An arginine on one strand of the target, a DUF695 domain-containing protein, stands out in this site: two helices of the starting 70-residue minibinder converge on it, each offering a salt bridge. The complexes described here are computed models, and the binding outcomes are predictions drawn from them, with nothing measured.

Target sequence: MNNYILSFMKKIDYFFVGKELLNIIYLHDEEDNERLDHVLFFEKKNSEVVGLYIRGMNPLLSSRSVYELDDFNLFASYEKLVEVKEDIRFEIKCTRVYFNTQYNELFGLYLANADKSCSIVIAFLQDEMYVEQNCSEYEARQKLSERFPDTSLIIYEKNHEQEWKQIDLGDSYHV

Starting binder: KRRKKNAVELAWFQNDTKQFAEKYGKDVTEAEKYLERMKELLEAGNLDEFDKVADELYDEMSEAGVFDMP

This is the structural model for those sequences.
């Protein structure tokens, strides 16, 4: 396991594992209501916010709010962006990282509660993210496989309080 | 749509640089030069050159540890 994926997994531990997610915040172009697909924010319990920004195939996580970005937009030009919130409430007890070892790239991130009745899967593409809510484990893998059909996929999973481990979901799914 | 996505990137990197300097007391003078250049390019609509300068800034910030865990 290389330092890139280890560093990302440590950030997932820090920002998400065991935390209660309250909603996802997107930025939309005010003029046509289209979503910017390279950035999103997670609002957590206790007013904590985590920003997720993708650059190329590199997702970046930091403590970042929409208000911080809005403050800086005025220095260059006003871009007429608006927040759009989607309510999604669950305690994150299971996280997965989907990784391509051939190209050293992150495919996606999966966040779920303990019984996986609530979940989010995020697919990482070149400068873009696609988000699906409340997919089954099979559907989540299909969404990621649809975007990268001919690549080696390794899945690392952390259940709350356990260490990260490699898992294999392929043999668990039938018809 | 590209211009608005680039504006968000500029704001993101400005905030990362500011937080890094404030939290660690580090000199961010080089990063600020890249950010000023990116702002000029964004205002001029030269998005191809903006992306090239942003790549250079990303490498500089990565080497400085901006994206590392605290």
């Amino acid at each position: 396991m290389n330092n890139y994926i280890l560093s990302f997994m440590k950030k997932i531990d820090y920002f998400f594992v065991g935390k209660e997610l309250l909603n996802i915040i997107y930025l939309h172009d005010e003029e046509d209501n289209e979503r910017l697909d390279h950035v999103l924010f997670f609002e957590k319990k206790n007013s904590e916010v985590v920003g997720l920004y993708i650059r190329g195939m590199n997702p970046l996580l930091s403590s970042r709010s929409v208000y911080e970005l809005d403050d800086f937009n005025l220095f260059a030009s006003y871009e007429k962006l608006v927040e759009v919130k989607e309510d999604i409430r669950f305690e994150i007890k299971c996280t997965r990282v989907y990784f391509n070892t051939q190209y050293n790239e992150l495919f996606g991130l999966y966040l779920a509660n303990a019984d996986k009745s609530c979940s989010i899967v995020i697919a990482f593409l070149q400068d873009e993210m696609y988000v699906e809510q409340n997919c089954s484990e099979y559907e989540a893998r299909q969404k990621l496989s649809e975007r990268f059909p001919d690549t080696s996929l390794i899945i690392y999973e952390k259940n709350h309080e356990q260490e990260w481990k490699q898992i294999d979901l392929g043999d668990s799914y039938h018809v | 749509k590209r211009r608005k996505k680039n504006a968000v990137e500029l704001a993101w990197f400005q905030n990362d640089t500011k937080q890094f300097a404030e939290k660690y007391g580090k000199d961010v003078t080089e990063a600020e030069k890249y950010l000023e250049r990116m702002k000029e390019l964004l205002e001029a609509g030269n998005l191809d050159e903006f992306d090239k300068v942003a790549d250079e800034l990303y490498d500089e910030m990565s080497e400085a540890g901006v994206f590392d865990m605290p």

Each design places one mutation in the parent, the best binder so far.

## Design 1: F13Q

Phe13, on the binder's first helix, only grazes target Arg55. For this binder, F13Q is predicted to hinder binding. The glutamine finds no lasting partner, and binder Ala54 and Tyr58 lose contact with target Arg55, so the ring may help organize that corner.

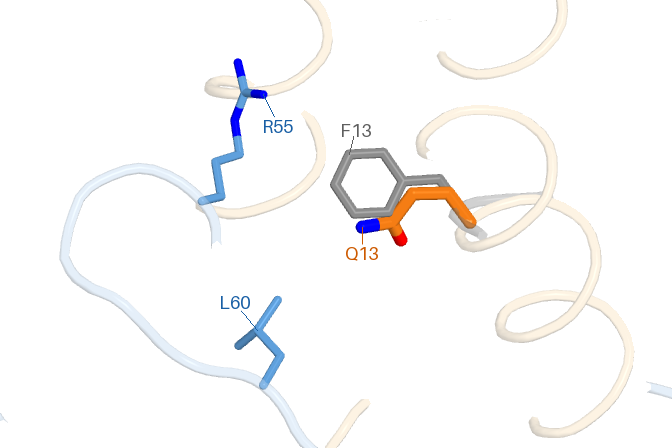
F13Q with target Arg55 and Leu60, showing the old side chain in gray, the new in orange and target residues in blue. Here and below, any dashes link polar atoms that lie close in one sampled model; only those that persist from model to model count as bonds in the text.

## Design 2: Y58R

Binder Tyr58, on the third helix, lies against target Arg55 and Leu60. In terms of predicted binding, Y58R makes the binder inferior to the parent. Both packing contacts disappear, and the new positive charge sits near target Arg55, which likely repels it.

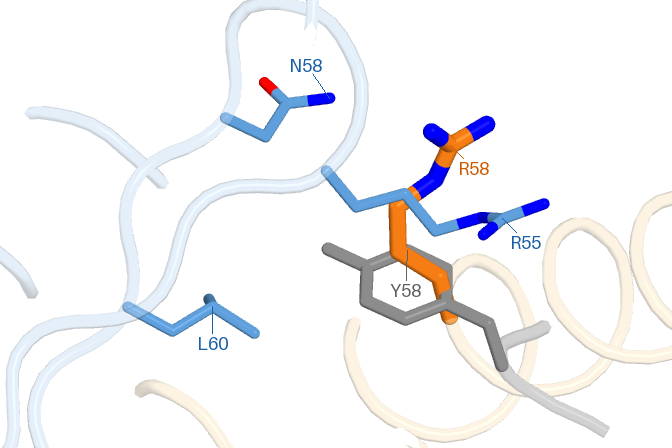
Y58R with target Arg55, Asn58 and Leu60.

## Design 3: D16K

D16K reverses the charge of a first-helix aspartate that pairs with target Arg64. The prediction flags this as possibly neutral for affinity. The lysine merely brushes target Leu61 and Ser62, suggesting that the salt bridge is dispensable or offset by small shifts elsewhere. The parent stays.

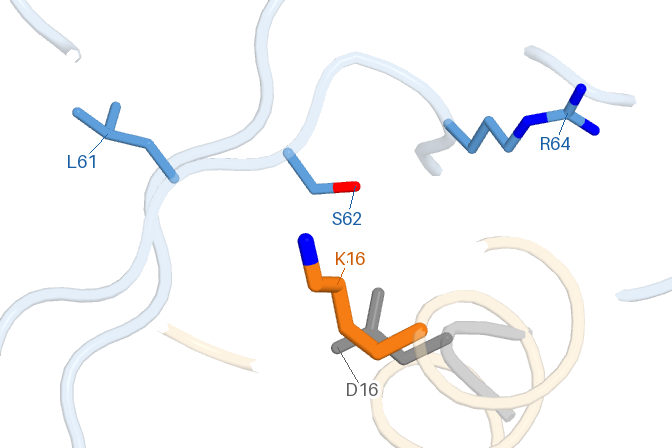
D16K with target Leu61, Ser62 and Arg64.

## Design 4: E9H

Glu9, on the binder's first helix, rests against target Tyr53, hydrogen-bonds to it and forms a salt bridge with target Arg55. Placed in the parent, E9H seems unfavorable to modelled binding. Histidine touches target His38, Tyr53 and Arg55 but makes neither polar interaction, and packing apparently cannot replace them.

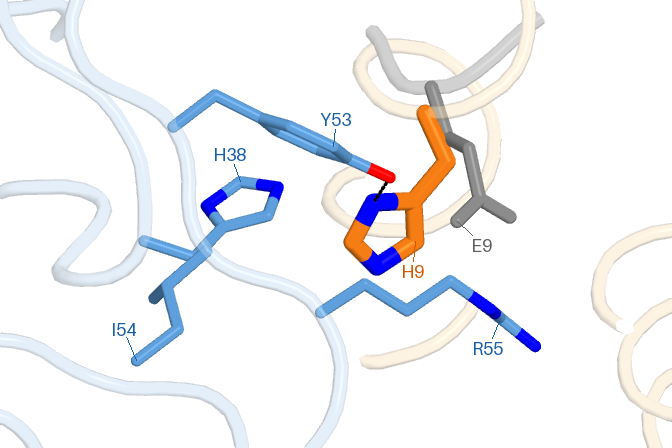
E9H with target His38, Tyr53 and Arg55.

## Design 5: A7E

Binder Ala7, also on the first helix, sits against target Glu79. The A7E variant is predicted to bind about as tightly as the parent and is not kept. The glutamate meets target Phe75, while binder Arg3 loses its salt bridge to target Glu79; gains and losses may cancel.

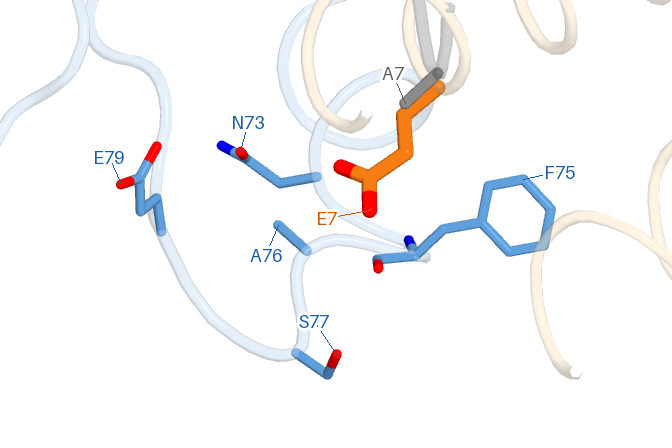
A7E with target Phe75, Ala76 and Glu79.

## Design 6: Y58M

Y58M replaces the tyrosine lying on target Arg55 and Leu60 with a flexible, nonpolar chain. It probably makes no difference to computed binding, and tyrosine stays. Methionine preserves both contacts, so uncharged bulk seems sufficient here, even without a ring.

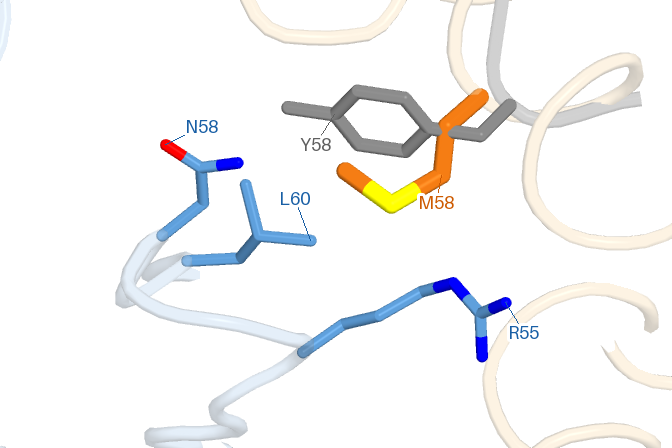
Y58M with target Arg55, Asn58 and Leu60.

## Design 7: Q14R

Gln14, on the binder's first helix, has no persistent contact with the target. Q14R is predicted to help binding, and this design becomes the parent. The arginine just reaches target Phe75. It may benefit from the aromatic ring or the acidic residues in that region, but so light a touch does not explain the gain.

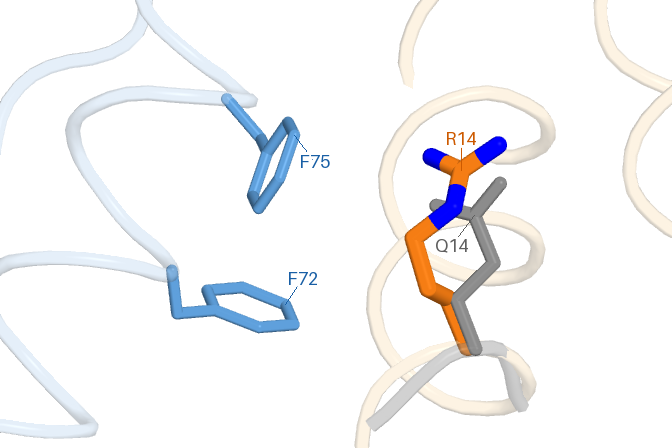
Q14R with target Phe72 and Phe75.

## Design 8: W12F

From the first helix, binder Trp12 spreads across target Val39, Phe41, Gly51, Leu52 and Tyr53 on the strands, and also reaches Arg64 and Phe72. In modelled binding, W12F presumably leaves the binder inferior to its parent. Phenylalanine picks up target Ser62 but loses Leu52, Arg64 and Phe72, and binder Glu9 lets go of target Tyr53. The smaller ring probably cannot span the surface that the indole covers.

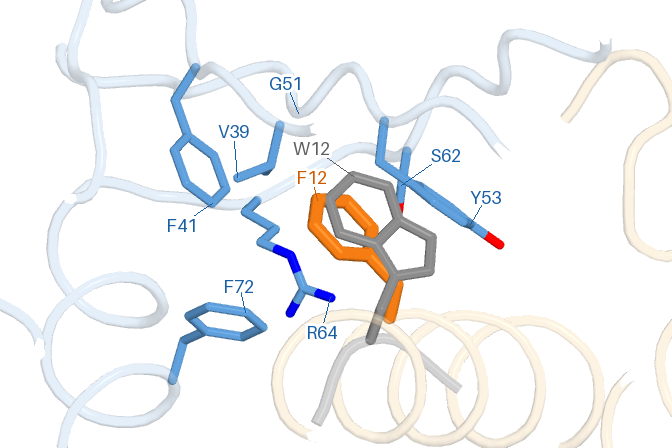
W12F with target Val39, Phe41, Tyr53, Arg64 and Phe72.

## Design 9: N15K

In this parent, binder Asn15 leans on target Arg64 from the first helix. N15K registers as possibly having no effect on predicted affinity, so asparagine stays. Lysine lies against both target Arg64 and Glu68 without forming a salt bridge, and attraction to one may offset repulsion from the other.

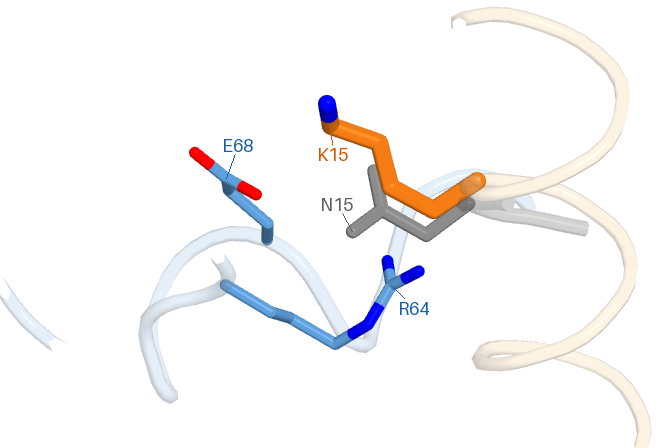
N15K with target Arg64 and Glu68.

## Design 10: A11N

Ala11, on the binder's first helix, nestles against target Phe72 and Phe75. In the models, A11N appears favorable to binding, and it joins Q14R in the parent. Asparagine keeps the contact with target Phe72 and hydrogen-bonds to target Glu68, as binder Asn15 now does too. The likely benefit is a pair of amides satisfying a carboxylate at the edge of an aromatic patch.

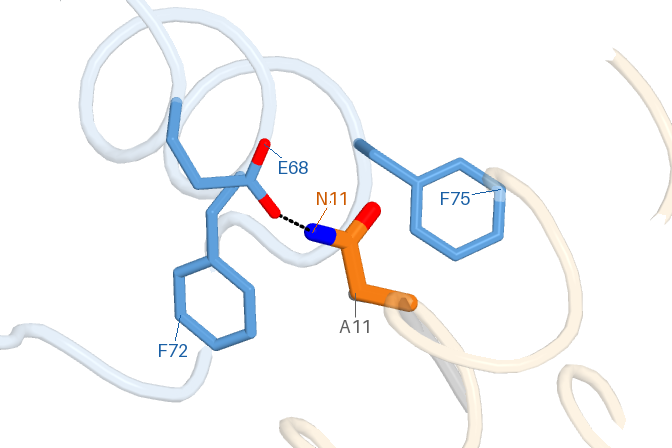
A11N with target Glu68, Phe72 and Phe75.

## Design 11: K5R

Early in the first helix, binder Lys5 pairs with target Asp37 and hydrogen-bonds to the backbone of target Asp127. It also holds target His38 through packing and a backbone hydrogen bond. The K5R variant is expected to bind about as tightly as the parent and is set aside. Arginine reproduces every contact, so either long cation seems to serve.

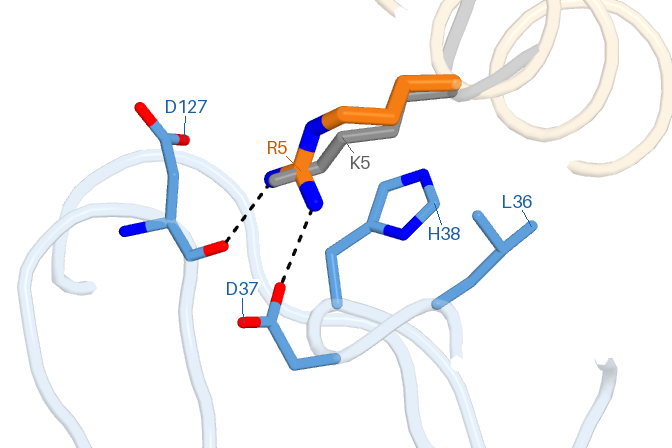
K5R with target Asp37, His38 and Asp127.

## Design 12: N46D

Asn46 lies in a binder loop with no stable target partner. N46D probably leaves predicted binding unchanged and is not carried forward. Aspartate finds no partner either, which is presumably why the added charge goes unnoticed.

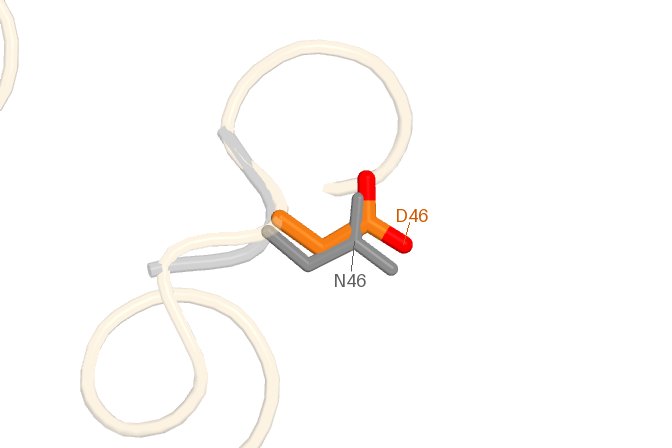
N46D, with no target residue close enough to draw.

## Design 13: D55N

Binder Asp55, on the third helix, supplies the second salt bridge to target Arg55. For this binder, D55N is computed to be binding-neutral, and the parent stands. Asparagine hydrogen-bonds to the same arginine, apparently an adequate substitute.

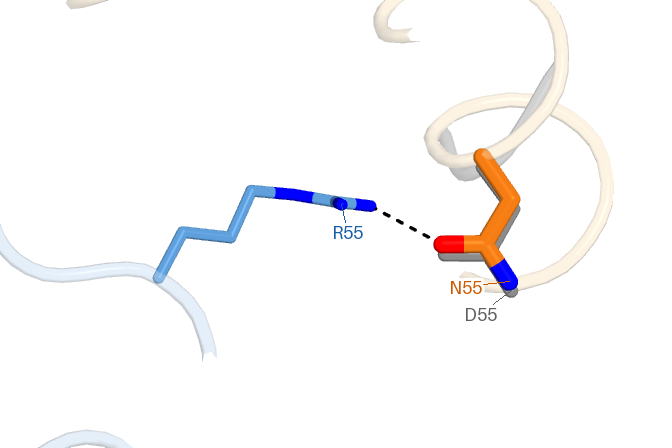
D55N with target Arg55.

## Design 14: D55S

D55S both shortens and neutralizes that same partner of target Arg55. For predicted binding, the result is presumably on par with the parent, which keeps its aspartate. Serine also hydrogen-bonds to the arginine, reinforcing the idea that a neutral polar group suffices.

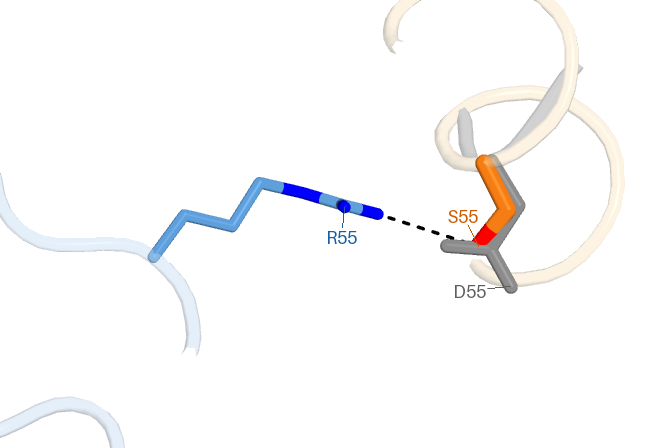
D55S with target Arg55.

## Design 15: P70Y

Pro70 ends the binder's tail and rests on target Tyr14. The models mark P70Y as possibly inconsequential for affinity, and proline stays. Tyrosine meets the same ring, and binder Asp68 gains a hydrogen bond to target Ser7. Contacts on a potentially mobile tail may be worth little.

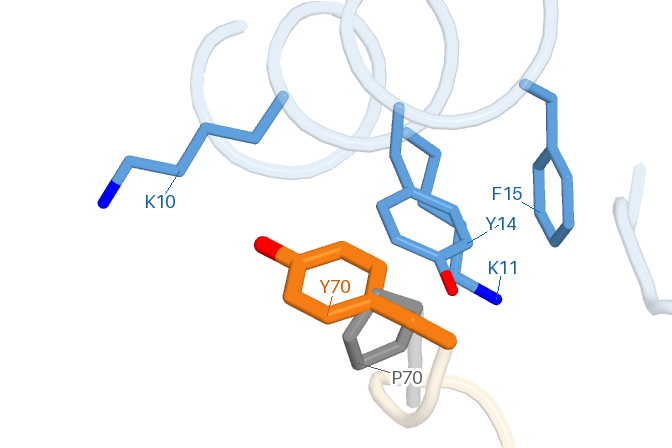
P70Y with target Lys11, Tyr14 and Phe15.

## Design 16: A7M

Binder Ala7 now touches target Phe72 as well as Glu79. In this parent, A7M seems immaterial to computed binding and is not kept. Methionine trades target Phe72 for Ala76 while retaining Glu79. As with glutamate, there appears to be room for a longer chain but no reward.

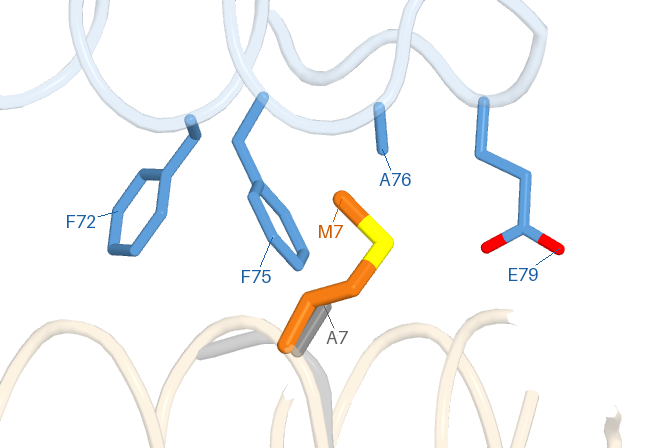
A7M with target Phe72, Ala76 and Glu79.

## Design 17: E9R

E9R reverses the charge of the binder glutamate that links target Tyr53 and Arg55. This variant is predicted to bind less tightly than the parent. Arginine still lies on target Tyr53 but loses the hydrogen bond and puts a like charge beside target Arg55. Together with E9H, this points to the missing carboxylate as the common cause.

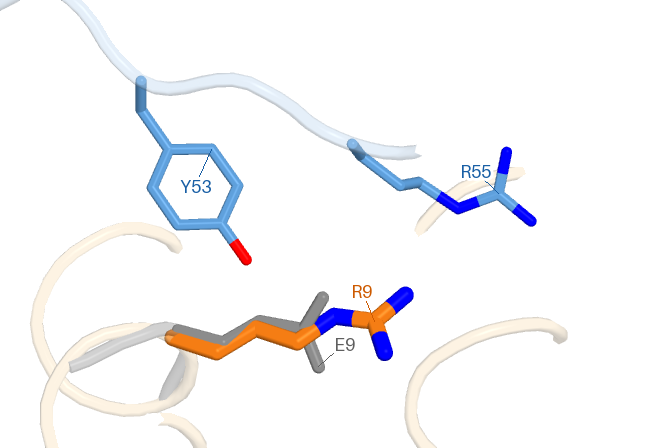
E9R with target Tyr53 and Arg55.

## The resulting binder

The best design carries Q14R and A11N. Its predicted binding is far better than that of the starting binder, and its interface is modelled with confidence.

Final binder: KRRKKNAVELNWFRNDTKQFAEKYGKDVTEAEKYLERMKELLEAGNLDEFDKVADELYDEMSEAGVFDMP

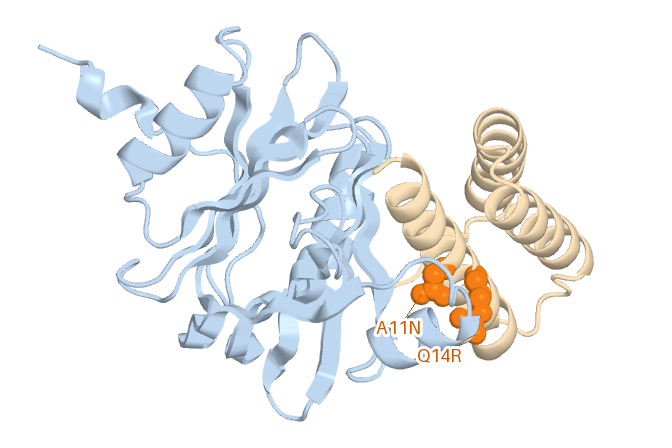
The final complex, with the target in pale blue, the binder in pale orange and the mutated side chains, Asn11 and Arg14, as orange spheres.

## What this target wants

The predictions favor an interface carried by the binder's first helix. They prefer a broad tryptophan at position 12, lying across the target's strands, and a glutamate at 9 to engage target Tyr53 and Arg55. Facing the target's helical patch, they favor asparagine at 11, bonding to Glu68 while touching Phe72, and arginine at 14, which rests on Phe75 in the final model.

Around target Arg55, the models favor uncharged bulk from the binder: phenylalanine at 13, and tyrosine or methionine at 58. Binder position 55 accepts a small hydrogen-bonding side chain, charged or not, and position 5 takes lysine or arginine. Binder positions 7, 15, 16, 46 and 70 tolerate the mutations tried without benefiting from them.

The predictions argue against shrinking binder Trp12, swapping the ring at 13 for a polar amide, giving up the carboxylate at 9, or bringing a positive charge up to target Arg55 from position 9 or 58.